# Shaping a minibinder against a bulb-type lectin domain

Our starting design is a 78-residue minibinder that lays its N-terminal loop and two helices against a bulb-type lectin domain-containing protein from Spiruromorpha. All structures and effects we discuss come from computation, with no experiment behind them.

Here is the target: SPVVSFAVTAVSLWVVTAASEVYLYAKNGTEPIVGTDCTWIHVKTMLGCTVDKIRASSNGAYVWIFSSTTGRAWARSFVNDSSRSGKSWIETSNDPGVCELAVGCKVIWSLSSSGQLYRLQGLAIGNPAGNYWKPVPIFLKTIAVDRKDRLWGIDMDKRLILQISA

And here is the starting binder: MSFRVKASLEAIAVSIMQMSENLPEITNPEFLKIILKILEGLIEQVKKEKKKNPDDEIYKEMEKMLKELKKEVKKKLS

Here is the predicted structure of the unmutated complex.
Amino acid sequence: SPVVSFAVTAVSLWVVTAASEVYLYAKNGTEPIVGTDCTWIHVKTMLGCTVDKIRASSNGAYVWIFSSTTGRAWARSFVNDSSRSGKSWIETSNDPGVCELAVGCKVIWSLSSSGQLYRLQGLAIGNPAGNYWKPVPIFLKTIAVDRKDRLWGIDMDKRLILQISA
Amino acid sequence: MSFRVKASLEAIAVSIMQMSENLPEITNPEFLKIILKILEGLIEQVKKEKKKNPDDEIYKEMEKMLKELKKEVKKKLS
């Protein structure tokens, strides 16, 4: 199946296929094997659920998958240099339904279907899906976060690229 | 592994941003080779979208950015 979404980090490459499969390509950090040090890993997804998008922080610590059709989103737990594939998918609050995610190294933002911006509350290494989404009274068409956790967006009216937070 | 890509305009834009941000830190040759294959797949897809949408200049700009990233990856591999 073709790749429909991917996330490139400093330490990993994550892909989602059109068949809702998740794969990880990452350096094997446990053994310096001569000549080969990266492999493809199939990362199982949730039974009965489909996903078509993936986002990851630039440092590779936070990895999220989501469905553009259901608005459901999940964060990968226990992602670190000892385990780039992590352990499990933890579903974030579905209030709101997620249409876009910007996954930073210390901050995560979402957009609802109306373009309402939200900031994830409770984000921590031990709690990668957070606790709830706090609305920010800004409506945007799309968002992205850079490696310095600056949030950028395009507003609904003027199609301007805006720095929304530092 | 052979990469075929069928990504939306949004997915291509996210990929360009992340590759541009992270490429300076990526030195592993095997990782760079996979990134090169992804870039080749993205360029091919953007060329197809450009033909379908000749009035939309965004695809021309995306192709330019992807080709610049490809050149940078090849330089790191040499």
């Amino acid at each position: 199946s073709p790749v429909v979404s991917f996330a490139v980090t400093a330490v990993s490459l994550w892909v989602v296929t059109a068949a809702s499969e998740v794969y990880l390509y990452a350096k094997n950090g446990t053994e310096p094997i001569v000549g080969t040090d990266c492999t493809w890993i199939h990362v199982k997804t949730m039974l009965g659920c489909t996903v078509d998008k993936i986002r990851a922080s630039s440092n590779g610590a936070y990895v999220w998958i989501f469905s553009s059709t259901t608005g459901r989103a999940w964060a990968r737990s226990f992602v670190n240099d000892s385990s780039r594939s992590g352990k499990s998918w933890i579903e974030t609050s579905n209030d709101p339904g997620v249409c876009e995610l910007a996954v930073g190294c210390k901050v995560i933002w979402s957009l609802s279907s109306s373009g309402q911006l939200y900031r994830l509350q409770g984000l921590a290494i031990g709690n990668p899906a957070g606790n709830y989404w706090k609305p920010v009274p800004i409506f945007l068409k799309t968002i992205a976060v850079d490696r310095k956790d600056r949030l950028w967006g395009i507003d609904m009216d003027k199609r301007l690229i805006l720095q929304i937070s530092a | 592994m052979s990469f075929r890509v069928k990504a939306s305009l949004e997915a291509i834009a996210v990929s360009i941003m992340q590759m541009s941000e992270n490429l300076p830190e990526i030195t592993n040759p095997e990782f760079l080779k996979i990134i090169l294959k992804i870039l080749e797949g993205l360029i091919e897809q953007v060329k197809k979208e450009k033909k379908k949408n000749p009035d939309d200049e965004i695809y021309k700009e995306m192709e330019k950015m992807l080709k610049e990233l490809k050149k940078e990856v090849k330089k790191k591999l040499s």

The binder's loop makes backbone hydrogen bonds with target V3. Its first helix runs past target R55, V8 and the A144 to R147 stretch, while its second rests on target F6, L13, Y25 and W40. Substitutions always refer to the binder, and each candidate is built on the running best.

## Q18->N and F31->L

With Q18->N and F31->L, the modelled complex seems far more tightly bound. The shorter N18 keeps a hydrogen bond to the backbone of target V8, and L31 stays on target V11, S12 and L13 but leaves Y25. Binder N22 gains a hydrogen bond to target S58. Smaller side chains may let the helices settle better, though we cannot credit either alone. We carry both forward.

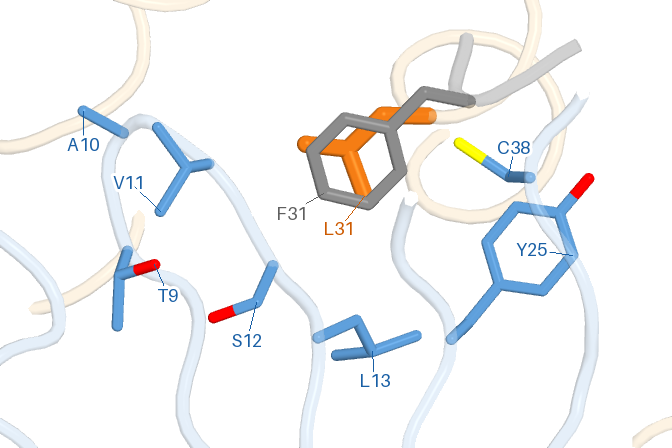
F31->L beside target V11, S12, L13 and Y25, with the old side chain gray, the new one orange and target residues blue. Here and below, any dashes link polar atoms that lie close in one sampled model; only those that persist from model to model count as bonds in the text.

## N22->T and L31->K

The model suggests that N22->T with L31->K leaves affinity lower than before. T22 loses the hydrogen bonds to target V8 and S58. K31 bonds to the backbone of target T9 and S12 but gives up packing on V11 and L13, probably a poor trade. We keep the running best.

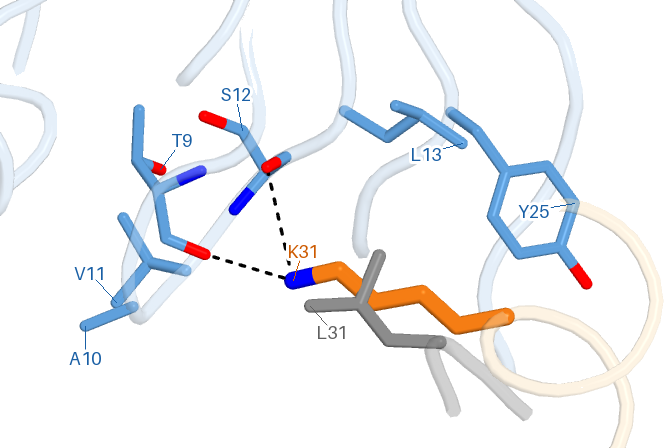
L31->K among target T9, V11, S12 and L13.

## F3->M, S15->D, E30->Q and I34->V

Relative to the running best, these substitutions make the predicted interaction neither stronger nor weaker. M3 still touches target W40, D15 stays on target F6, and V34 keeps its predecessor's partners. Q30 removes a negative charge near target D37, with no net benefit in this company. None is kept.

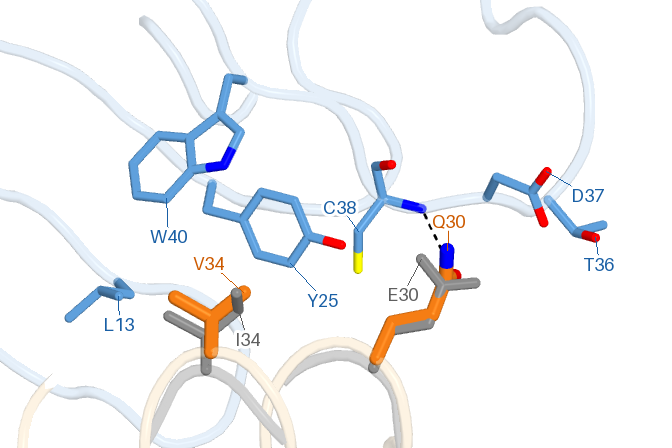
E30->Q and I34->V near target Y25, D37, C38 and W40.

## R4->W, S15->I, N18->W and D56->Y

This candidate is expected to weaken binding greatly. The model cannot place it reliably, so we have no new contacts to read. Tryptophan may be too bulky where binder N18 bonded to the backbone of target V8, but that is a guess. We discard all four.

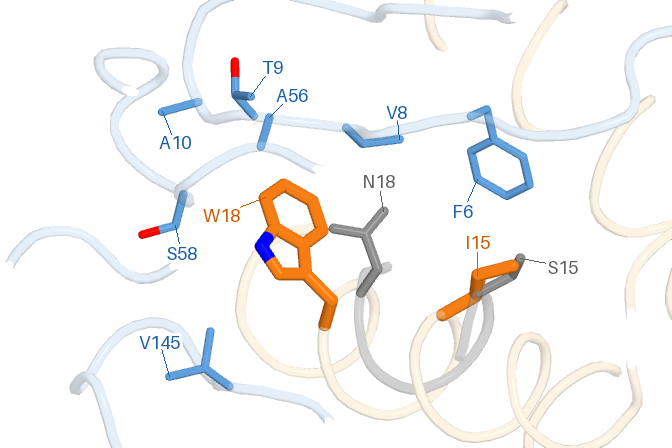
N18->W and S15->I near target F6 and V8.

## M19->W and I26->A

For M19->W with I26->A, predicted affinity falls sharply, and again the binding arrangement is uncertain. Binder M19 lay on target F6 and V8, and binder I26 on target A10. Crowding the first spot or emptying the second could be responsible. The running best stands.

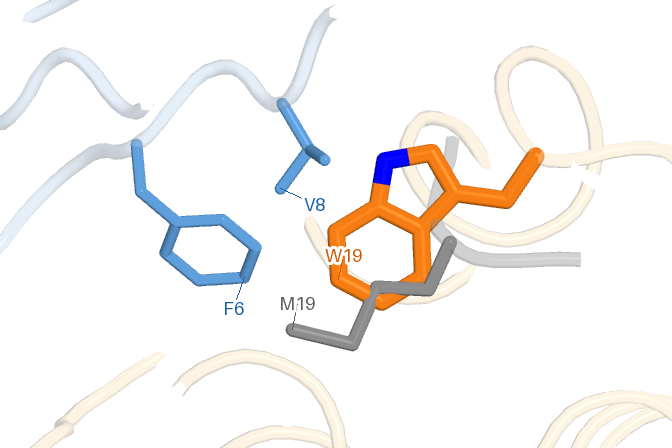
M19->W beside target F6 and V8.

## V5->I and M17->F

With V5->I and M17->F, the complex seems more tightly bound in the model. I5, like the valine before it, only grazes the target. But where M17 merely brushed target A144, F17 lies across A144, V145 and D146. A broad, flat ring plausibly covers this stretch of strand better. This becomes the running best.

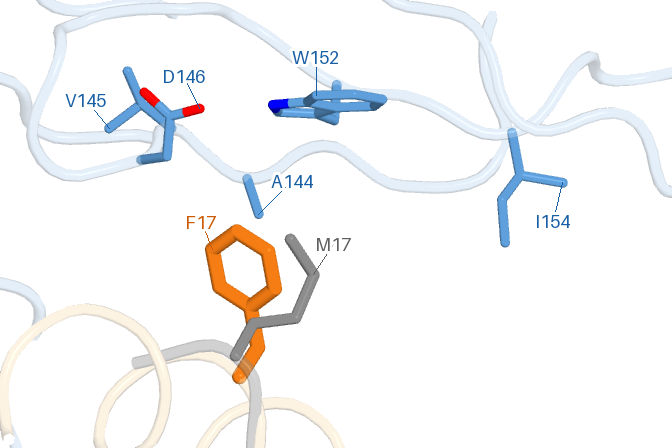
M17->F against target A144, V145 and D146.

## E10->Y and N18->Y

The model suggests that these two tyrosines lower affinity. Y10 finds target K141, I154 and K158, while Y18 abandons target V8 for A144 and the backbone of V145. Binder N22 also loses its hydrogen bond to target S58. The new contacts apparently cannot replace the polar network around target V8, and we drop the pair.

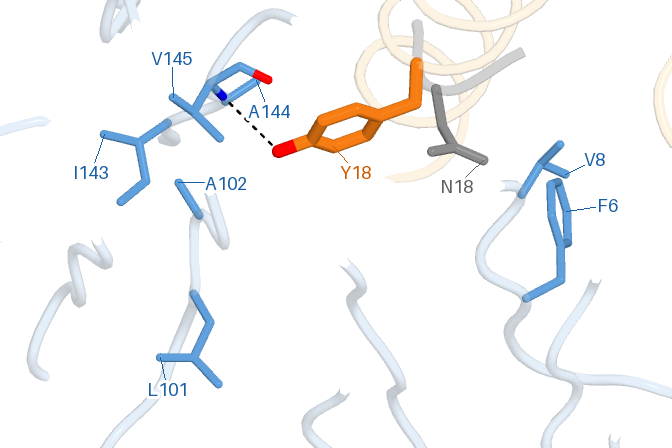
N18->Y with target V8, A144 and V145.

## F3->W, K6->Q, V14->S and E21->A

Compared with the running best, this candidate has a weaker predicted interaction. W3 and Q6 preserve the old contacts, and S14 stays at the fringe. The clearest loss is at binder position 21, where alanine gives up the salt bridge to target R147 and the packing on D146. That may explain the drop, and we keep none of them.

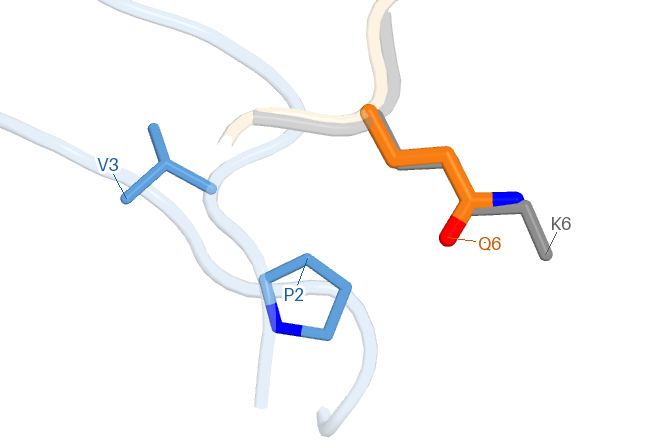
K6->Q beside target P2 and V3.

## M1->A, N22->Y, I26->D and L42->S

These substitutions are expected to weaken binding severely, and no dependable bound structure emerges. They shrink hydrophobic side chains that touched target W40 and F6, put a charge where the binder met target A10, and replace the asparagine bonded to target V8 and S58. Any of these could hurt, so we leave them all behind.

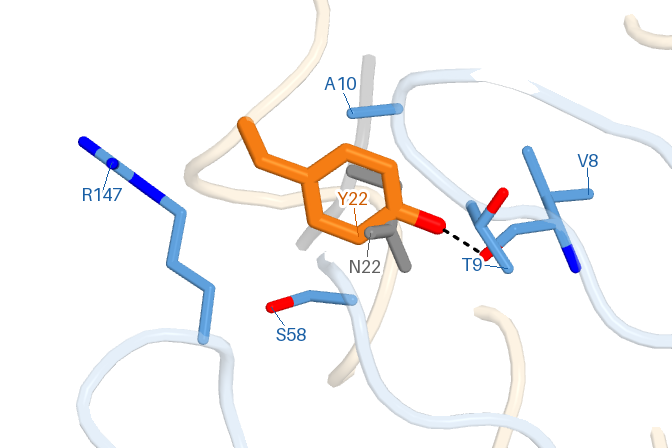
N22->Y near target V8, T9 and S58.

## E10->T and F17->D

Turning to E10->T with F17->D, we see a large fall in computed affinity. T10 makes no lasting contact. D17 scarcely reaches target A144, so the ring's packing is gone, and a negative charge is probably unwelcome near target D146. The running best is unchanged.

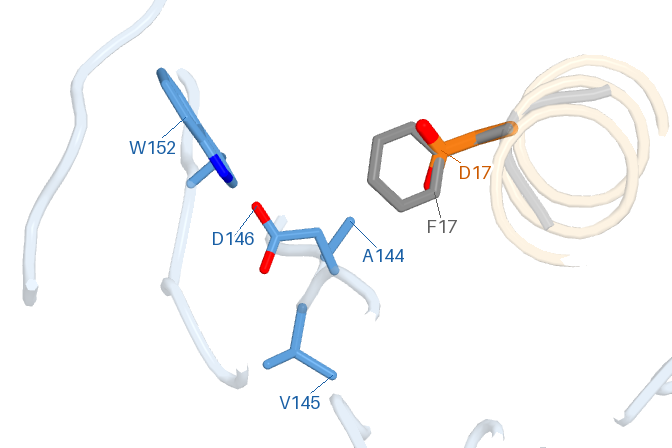
F17->D beside target A144, V145 and D146.

## A7->R and E25->S

With A7->R and E25->S, the modelled complex seems just as tightly bound. R7 finds no stable partner. S25 loses a salt bridge to target R147, while binder E21 gains a hydrogen bond to that arginine's backbone. The bridge from position 25 therefore looks dispensable. We adopt neither substitution.

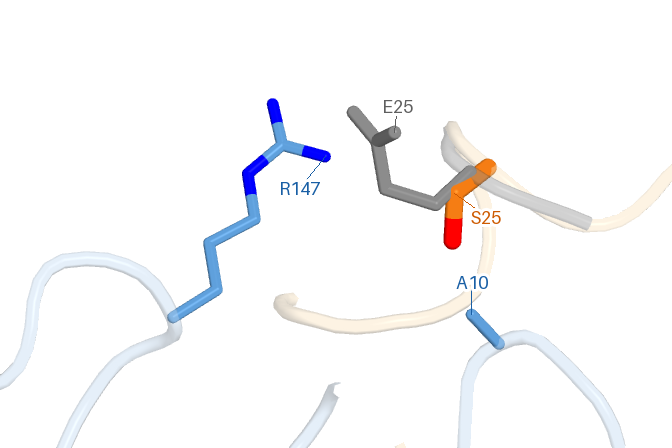
E25->S near target A10 and R147.

## V14->K and E25->N

The model suggests that V14->K with E25->N leaves affinity higher than before. V14 hardly touched the target, whereas K14 forms a salt bridge with target E100 and hydrogen bonds to T142 and the backbone of I143. N25 gives up the bridge to target R147, as serine did. The long, positive lysine is the likelier source of the gain, and both go forward.

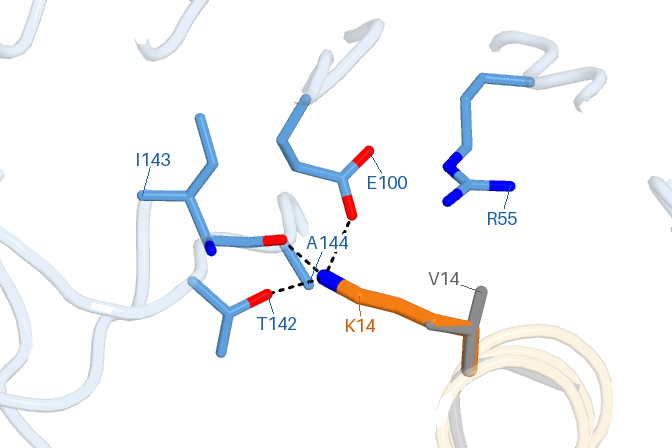
V14->K with target E100, T142 and I143.

## K6->N and I38->L

Against the running best, this pair leaves the predicted interaction about as strong. N6 keeps the hydrogen bond with target V3, which runs between backbones and so needs no particular side chain. L38 covers target F6 and L13 as isoleucine did. We stay with the running best.

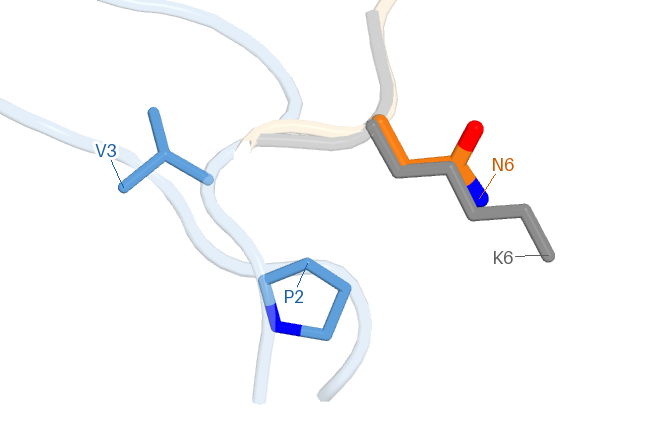
K6->N next to target P2 and V3.

## E30->D and I35->M

E30->D with I35->M is expected to leave binding as is. D30 adds contact with target Y25 and a hydrogen bond to the backbone of C38, but still holds a negative charge near D37. M35 takes over the packing on target V8. These conservative swaps are not retained.

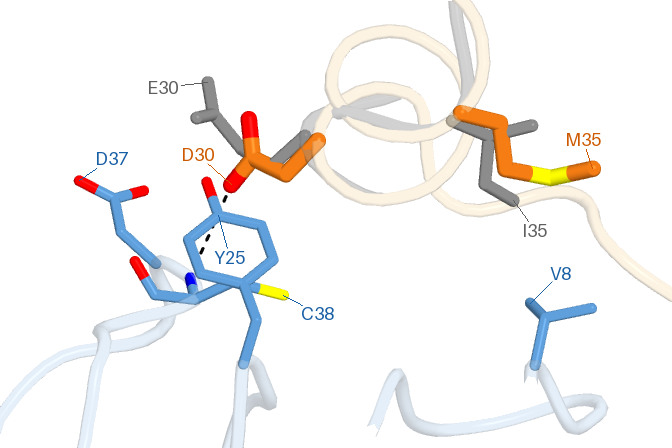
E30->D and I35->M with target V8, Y25, D37 and C38.

## K6->N, A7->M, S15->G and M19->L

For this candidate, predicted affinity improves. N6 and G15 change little in the way of contacts. M7, however, packs against target V3, V4 and F6, which alanine could scarcely reach, and L19 touches target F6 as well as V8. Fuller hydrophobic cover of this strand is a reasonable explanation, although no substitution is isolated. We keep all four.

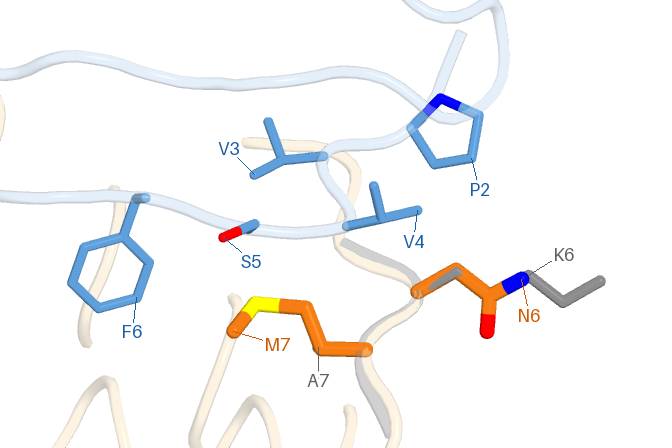
K6->N and A7->M along target P2, V3, V4 and F6.

## What this target asks of a binder

That last candidate is our overall best, predicted to bind far better than the start, with a confidently modelled interface.

Its sequence is: MSFRINMSLEAIAKGIFNLSENLPNITNPELLKIILKILEGLIEQVKKEKKKNPDDEIYKEMEKMLKELKKEVKKKLS

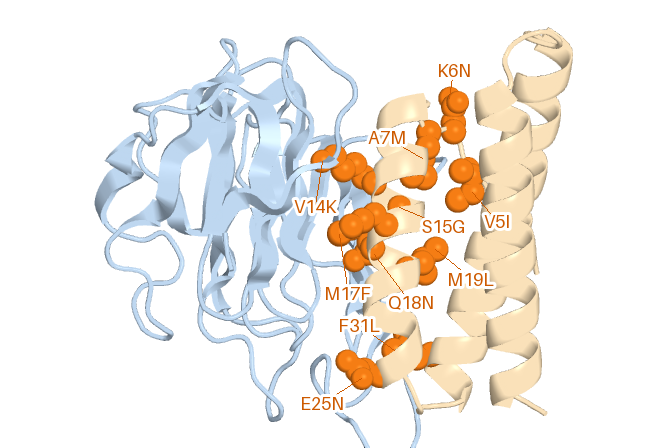
The final complex, with the target pale blue, the binder pale orange and side chains that differ from the start as orange spheres.

The predictions favor hydrophobic cover of the target's strand from V3 to V8, supplied by binder M7, L19, I35, I38 and L42, alongside backbone pairing with target V3. They favor leucine at binder 31 against target V11 and S12, and an aromatic ring at binder 17 across target A144 to D146.

For polar contacts, they favor compact asparagines at binder 18 and 22 to engage the backbone of target V8 and the side chain of S58. They also favor lysine at binder 14 facing target E100, and glutamate at 21 facing target R147. Binder positions 6, 25 and 30 look more forgiving.

They argue against bulky aromatics at binder 18, 19 and 22, against charges at 17 and 31, and against trimming away packed side chains. Because substitutions always came in groups, these preferences remain inferences.